Client: The target is the alkylated DNA repair protein AlkB homologue 8 N-terminal domain-containing protein from Electrophorus voltai, and the binder is a 63-residue minibinder.

Target sequence: MAPFRPCARAHVVREDLSWSRNTNSLAKKARQRLYHLRRLRDFRLPSKVLRNFYTCTIESILTGNITVWFGNSTKQDRQALQRVVRSAERITHTELPDLQTIYYKRCQTKARRIVKDPTNPNNRLFSLLKSGRRFRSLKTKTERLKRSFFPQAIRALNQGN

Starting binder: EEERRKKRSRKELERLMEFLRSIFRSFTGDDDDDDDDRLEPLVRSLREILQYLIRRFRKKRKQ

Backbone model:
Amino acid sequence: MAPFRPCARAHVVREDLSWSRNTNSLAKKARQRLYHLRRLRDFRLPSKVLRNFYTCTIESILTGNITVWFGNSTKQDRQALQRVVRSAERITHTELPDLQTIYYKRCQTKARRIVKDPTNPNNRLFSLLKSGRRFRSLKTKTERLKRSFFPQAIRALNQGN
Amino acid sequence: EEERRKKRSRKELERLMEFLRSIFRSFTGDDDDDDDDRLEPLVRSLREILQYLIRRFRKKRKQ
């Protein structure tokens, strides 16, 4: 029996469910780490120290693959993860960047790296128009494809320029 | 009285040190799929916490 590939053809519908399982798992792990953050606050550590712990242990897991899952995640899942960020704001008494903002910036950064590197196999997806100021939009057949990384990254580059 | 205050403060520090060790174990036990980049930021954060505690402990000893 051959091992099952995670990219099975029924996976397009299951990919929506798969990202929900992924975001639910992230939320569970992030809430466990929020417990650690609360305990550190109870030891009366300064807000700056608590913020650094949040950034290193909670924000990192929420955003590690954010460019992959965020664009096609459900609103409900995004809100659940954003509630973790809000809880951390209350614990640390600091303003923390929301996940939407991080997602947009990460897409921009990743796209700029691809544009800069002619040896990257995805470099060809970023074609400049005649003016040299905007990138050609990708045609997509579905809303899911429109929200995937490459169309979103091109939009982010065109807005940042 | 003075020694009781110092003993209670030392116990508080020991509890926090034990809690920090438990955080580190939780990270290394659960994050076997994650790369070393995640572990380094955690170590840096824990080191910062330890440095703060050492300063706070020294301040209490002077009092």
């Amino acid at each position: 029996m051959a091992p099952f590939r995670p990219c099975a053809r029924a996976h397009v519908v299951r990919e929506d469910l798969s990202w929900s399982r992924n975001t639910n798992s992230l939320a569970k792990k992030a809430r466990q780490r929020l417990y650690h953050l609360r305990r550190l606050r109870d030891f009366r550590l300064p807000s700056k120290v608590l913020r650094n712990f949040y950034t290193c242990t909670i924000e990192s897991i929420l955003t590690g693959n954010i460019t992959v899952w965020f664009g096609n995640s459900t609103k409900q899942d995004r809100q659940a993860l954003q509630r973790v960020v809000r809880s951390a704001e209350r614990i640390t008494h600091t303003e923390l960047p929301d996940l939407q903002t991080i997602y947009y910036k990460r897409c921009q950064t990743k796209a700029r790296r691809i544009v800069k590197d002619p040896t990257n196999p995805n470099n060809r997806l970023f074609s400049l128009l005649k003016s040299g100021r905007r990138f050609r939009s990708l045609k997509t057949k579905t809303e899911r494809l429109k929200r995937s990384f490459f169309p979103q990254a091109i939009r982010a580059l065109n807005q940042g320029n | 009285e003075e020694e009781r205050r110092k003993k209670r403060s030392r116990k508080e520090l020991e509890r926090l040190m034990e809690f920090l060790r438990s955080i580190f174990r939780s990270f290394t036990g659960d994050d076997d799929d994650d790369d070393d980049d995640r572990l380094e930021p955690l170590v840096r954060s824990l080191r910062e916490i330890l440095q703060y505690l050492i300063r706070r402990f020294r301040k209490k000893r002077k009092q």

How does the binder sit?

Consultant: Every structure and binding effect here is a computed estimate, with nothing measured. Two binder helices lie against a mostly helical site. On the first, L16, F19, I23 and F27 follow the target from F43 past L40 and H36 to R33. On the second, S45, I49, Y52 and L53 cover the target's F53, V49 and L45. Positive target residues, including R39 and R44, border this hydrophobic patch.

Client: The first trial changes F to Y at position 27 and Y to L at position 52. What happens?

Consultant: Predicted binding is weaker, and the variant has no reliable placement. Binder F27 lay against target R33 and T57, and Y52 against L45 and P46. The added hydroxyl or the lost ring could be responsible.

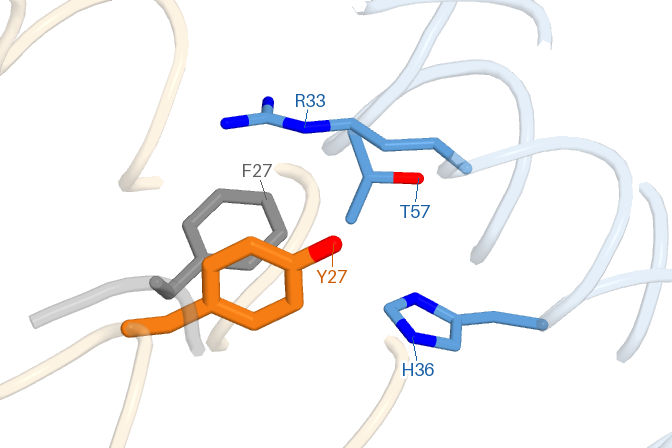
F to Y at position 27, overlaid on the earlier pose near target R33, H36 and T57, with old side chains gray, new ones orange and target residues blue. In every panel, a dashed line is a polar contact in that particular model; the description keeps to bonds found in a majority of the models.

Client: What about R to Q at position 15, F to Q at 19, L to E at 20 and F to D at 27?

Consultant: Computed binding goes down sharply, leaving the pose uncertain. Binder F19 covered target H36, R39, L40 and F43, while L20 grazed L40. Replacing three hydrophobic side chains with polar ones probably strips too much cover from the patch.

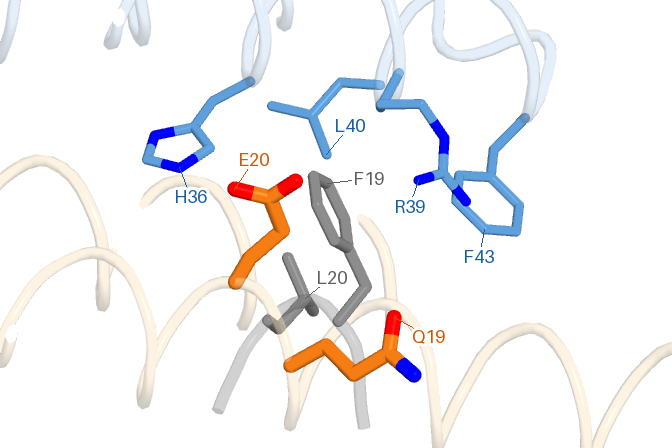
F to Q at position 19 and L to E at 20, overlaid on the earlier pose near target H36, R39, L40 and F43.

Client: And I to Q at position 23 with L to I at 53?

Consultant: They are predicted to weaken binding greatly, and no dependable pose emerges. Binder I23 nestled among target H36, L40 and F53, where an amide may be costly to bury. The second mutation also reshapes a side chain that touched target L45.

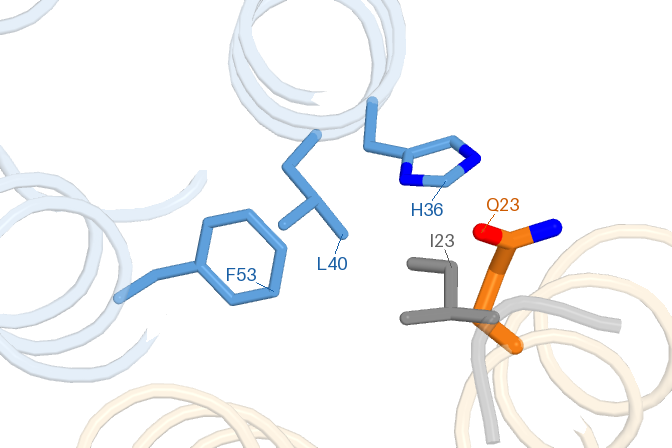
I to Q at position 23, overlaid on the earlier pose near target H36, L40 and F53.

Client: Next are R to Y at position 38, S to Q at 45, R to Y at 56 and K to D at 60.

Consultant: Predicted binding is much weaker, with no settled pose, although positive charges near target K29, R33 and R44 are removed. Glutamine may crowd the spot where binder S45 met target F53 and C56, and tyrosine cannot reproduce R56's reach to the target F43 backbone.

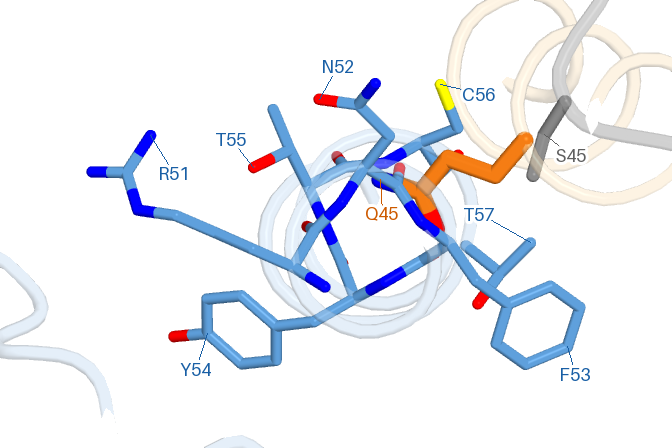
S to Q at position 45, overlaid on the earlier pose beside target R51 through T57.

Client: How does L to E at position 42 fare with R to Y at 56?

Consultant: Computed binding falls steeply, and the placement is unclear. Binder L42 only brushed target F53 and T57, but a charge there could disturb the binder's own packing. Losing R56's backbone hydrogen bond is another possible cause.

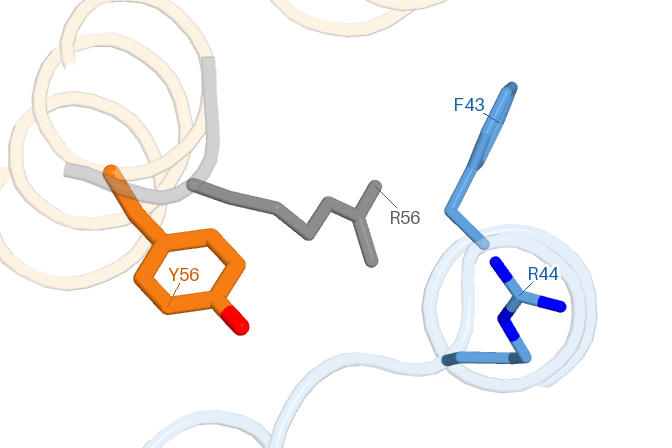
R to Y at position 56, overlaid on the earlier pose near target F43 and R44.

Client: What of I to H at position 23, D to W at 31, L to V at 42 and S to W at 45?

Consultant: The set is predicted to weaken binding severely and gives no trustworthy pose. Binder D31, in the loop, had no lasting target contact. More likely, histidine is too polar for I23's surroundings, or tryptophan too bulky against target F53 and C56.

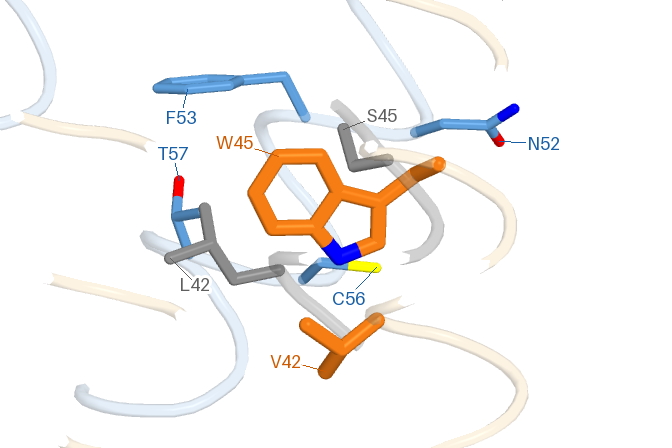
S to W at position 45 and L to V at 42, with target N52, F53, C56 and T57.

Client: And S to N at position 26 with Y to M at 52?

Consultant: Predicted binding is far weaker, and the pose is unresolved. Binder S26 hardly reached target H36, so suspicion falls on Y52, whose flat ring may cover target L45 and P46 better than a flexible chain. The pair cannot be separated, though.

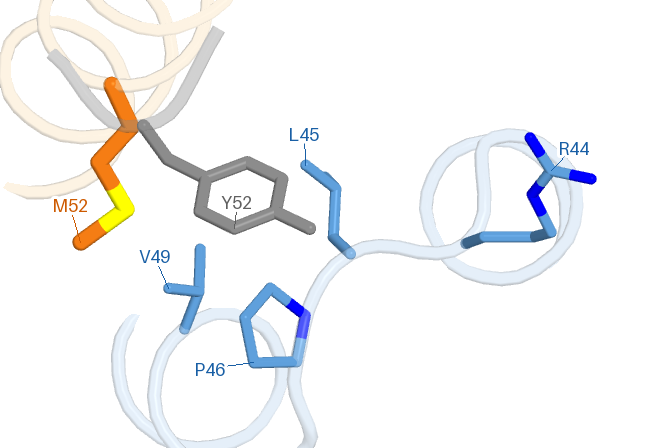
Y to M at position 52, overlaid on the earlier pose near target R44, L45, P46 and V49.

Client: What follows from R to N at position 15, L to M at 16, F to P at 19 and P to S at 41?

Consultant: Computed binding is about unchanged, so the starting design remains the running best. Binder M16 still meets target F43, and S41 still meets C56. P19 keeps R39 and F43 but loses H36 and L40, while binder D30 gains a salt bridge to target K29. Position 19 apparently can do without an aromatic ring.

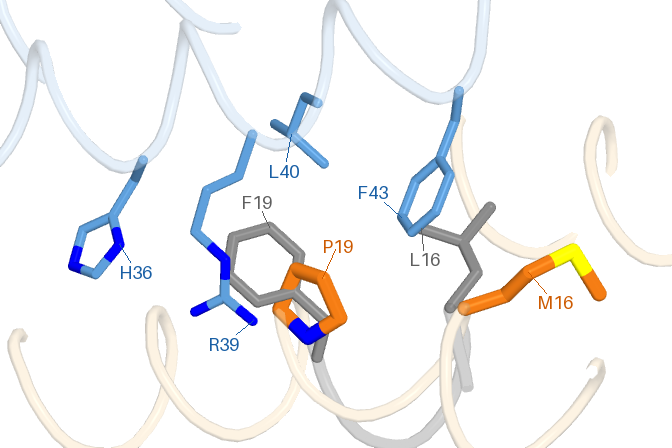
F to P at position 19 and L to M at 16, with target H36, R39, L40 and F43.

Client: Next come F to Q at position 19, S to N at 26, E to G at 48 and I to V at 49.

Consultant: Computed binding drops a long way, with no credible pose. Glycine removes the side chain that hydrogen-bonded to target N52 and tends to loosen helices. Valine offers target L40, L45 and V49 less surface, and position 19 turns polar. Any of these could contribute.

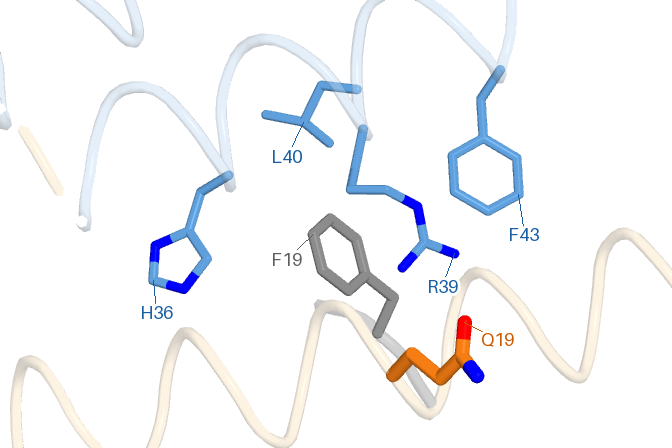
F to Q at position 19, overlaid on the earlier pose near target H36, R39, L40 and F43.

Client: What about L to K at position 16, I to E at 23, F to L at 27 and D to N at 31?

Consultant: They are predicted to weaken binding markedly, leaving the arrangement in doubt. Charges replace binder L16, which touched target F43, and I23, which touched L40 and F53. Shielding those charges from water would plausibly be expensive.

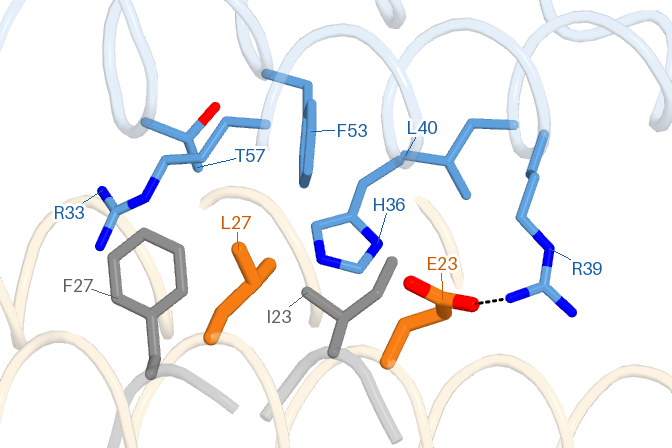
I to E at position 23 and F to L at 27, with target R33, H36, R39, L40, F53 and T57.

Client: And R to K at position 15 with L to K at 20?

Consultant: Predicted binding is much weaker, without a reliable pose. Binder R15 and L20 only skimmed target F43 and L40 respectively, so the contacts explain little. L20 may help hold the binder's helices together, a job ill suited to a charged residue.

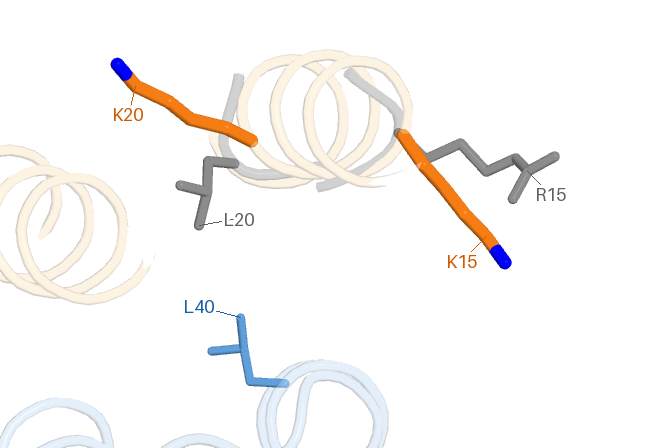
R to K at position 15 and L to K at 20, with target L40.

Client: How about I to S at position 49 and R to W at 56?

Consultant: Computed binding goes down heavily, and no clear pose is found. Serine probably leaves a gap where binder I49 met target L40, L45 and V49. Tryptophan also replaces the arginine that hydrogen-bonded to the target backbone.

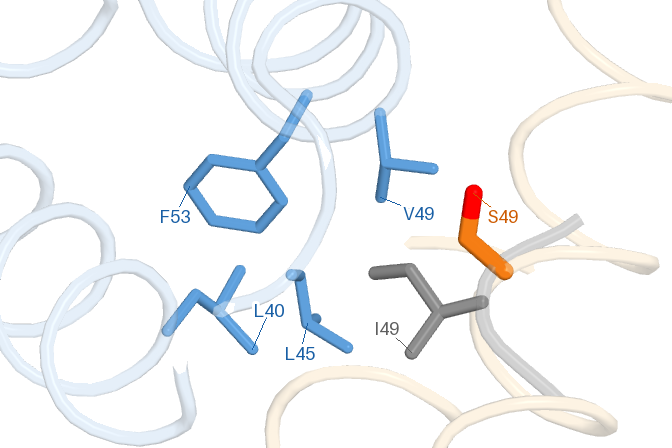
I to S at position 49, with target L40, L45, V49 and F53.

Client: What happens with D to S at position 34 and L to F at 53?

Consultant: Predicted binding is stronger, and this becomes the running best. Binder position 53 trades its contact with target L45 for one with F43, and binder E12 gains a salt bridge to target R44. Position 34, in the loop, stays off the interface, so the meeting of aromatic rings is the likelier explanation.

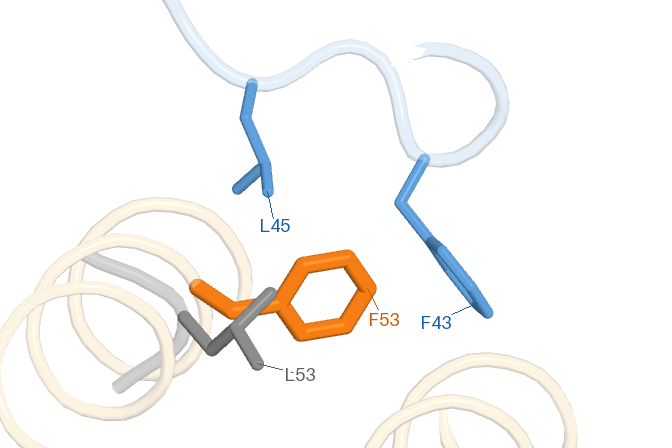
L to F at position 53, with target F43 and L45.

Client: On that design, what about F to L at position 19 and P to R at 41?

Consultant: The pair is predicted to strengthen binding and is carried forward. Binder L19 keeps target R39, L40 and F43 but releases H36, and R41 still touches C56. Binder E12 now rests on target F43, and S26 hydrogen-bonds to Q32. Leucine may seat better, or removing proline may steady the second helix.

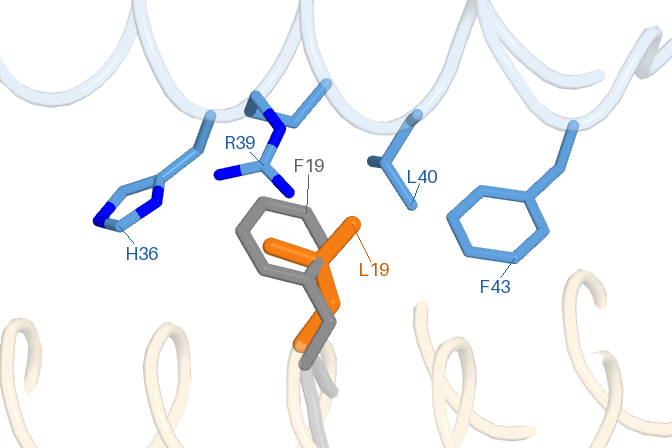
F to L at position 19, with the old binder overlaid on the new pose near target H36, R39, L40 and F43.

Client: And F to Y at position 27 with I to F at 49?

Consultant: Computed binding goes down, so the running best stands. Binder Y27 adds a hydrogen bond to target H36, and F49 reaches beyond L40 and L45 to V49, L50 and F53. However, binder Y52 shifts from target L45 to V49. The added bulk may displace good packing, so more contact need not help.

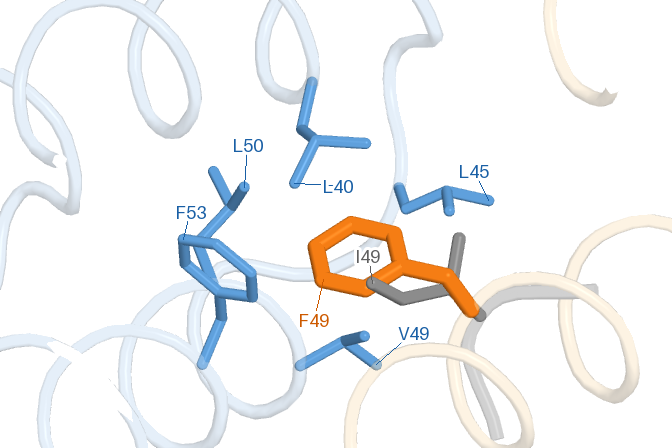
I to F at position 49, with target L40, L45, V49, L50 and F53.

Client: Next are S to E at position 22, F to Y at 24, S to V at 26 and R to V at 61.

Consultant: Predicted binding is stronger, giving a new running best. Binder S22 scarcely reached target H36, whereas E22 hydrogen-bonds to it and forms a salt bridge with R39. V26 gives up the hydrogen bond to target Q32, and positions 24 and 61 make no lasting contact. Glutamate's match to the positive rim is the probable source, though it is not tested alone.

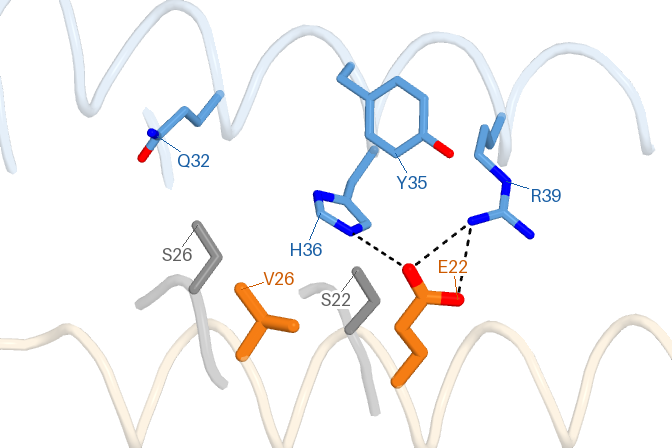
S to E at position 22 and S to V at 26, with target Q32, Y35, H36 and R39.

Client: What about E to R at position 2 and F to A at 27?

Consultant: Computed binding holds roughly level, and neither mutation is kept. Binder position 2 stays off the interface. F27 covered target R33, H36, F53 and T57, while alanine merely grazes R33. New contacts, from binder V26 to target Q32 and binder R38 to target S60, may compensate, so the ring seems dispensable here.

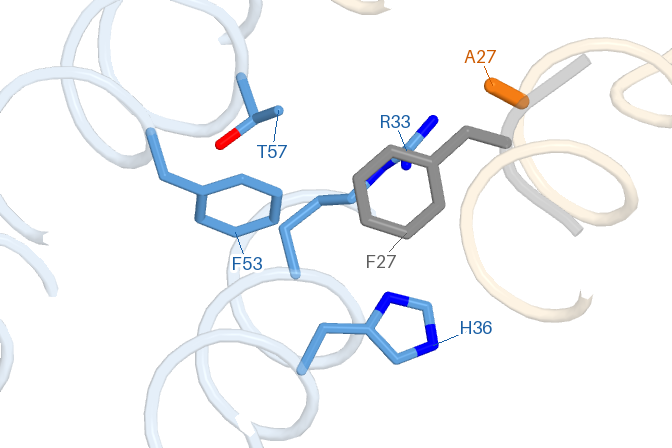
F to A at position 27, with target R33, H36, F53 and T57.

Client: Which design is best overall?

Consultant: The one carrying L19, E22, Y24, V26, S34, R41, F53 and V61. Its predicted binding is far stronger than the starting design's, and its interface is modelled with confidence.

Final binder: EEERRKKRSRKELERLMELLREIYRVFTGDDDDSDDDRLERLVRSLREILQYFIRRFRKKVKQ

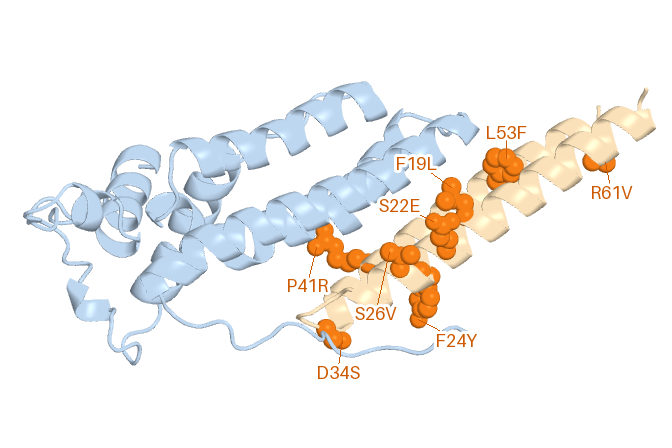
The final complex, with the target pale blue, the binder pale orange and side chains that differ from the start as orange spheres.

Client: So what does this target want from a binder?

Consultant: The predictions favor a hydrophobic center over target L40, F43, L45 and F53, supplied by binder L16, L19, I23 and I49, with the binder's F53 against target F43 and Y52 over L45 and P46. At the edges, they favor glutamate at 22 for target H36 and R39, glutamate at 48 for N52, and arginine at 56 for the backbone of F43 and R44. Small serine suits position 45, while position 27 tolerates alanine.

They disfavor polar or charged replacements at 16, 19, 20, 23 and 42, bulk at 45, resizing 49, losing the ring at 52 and aromatics at 56. Every mutation comes with others, so these preferences are inferences from combinations.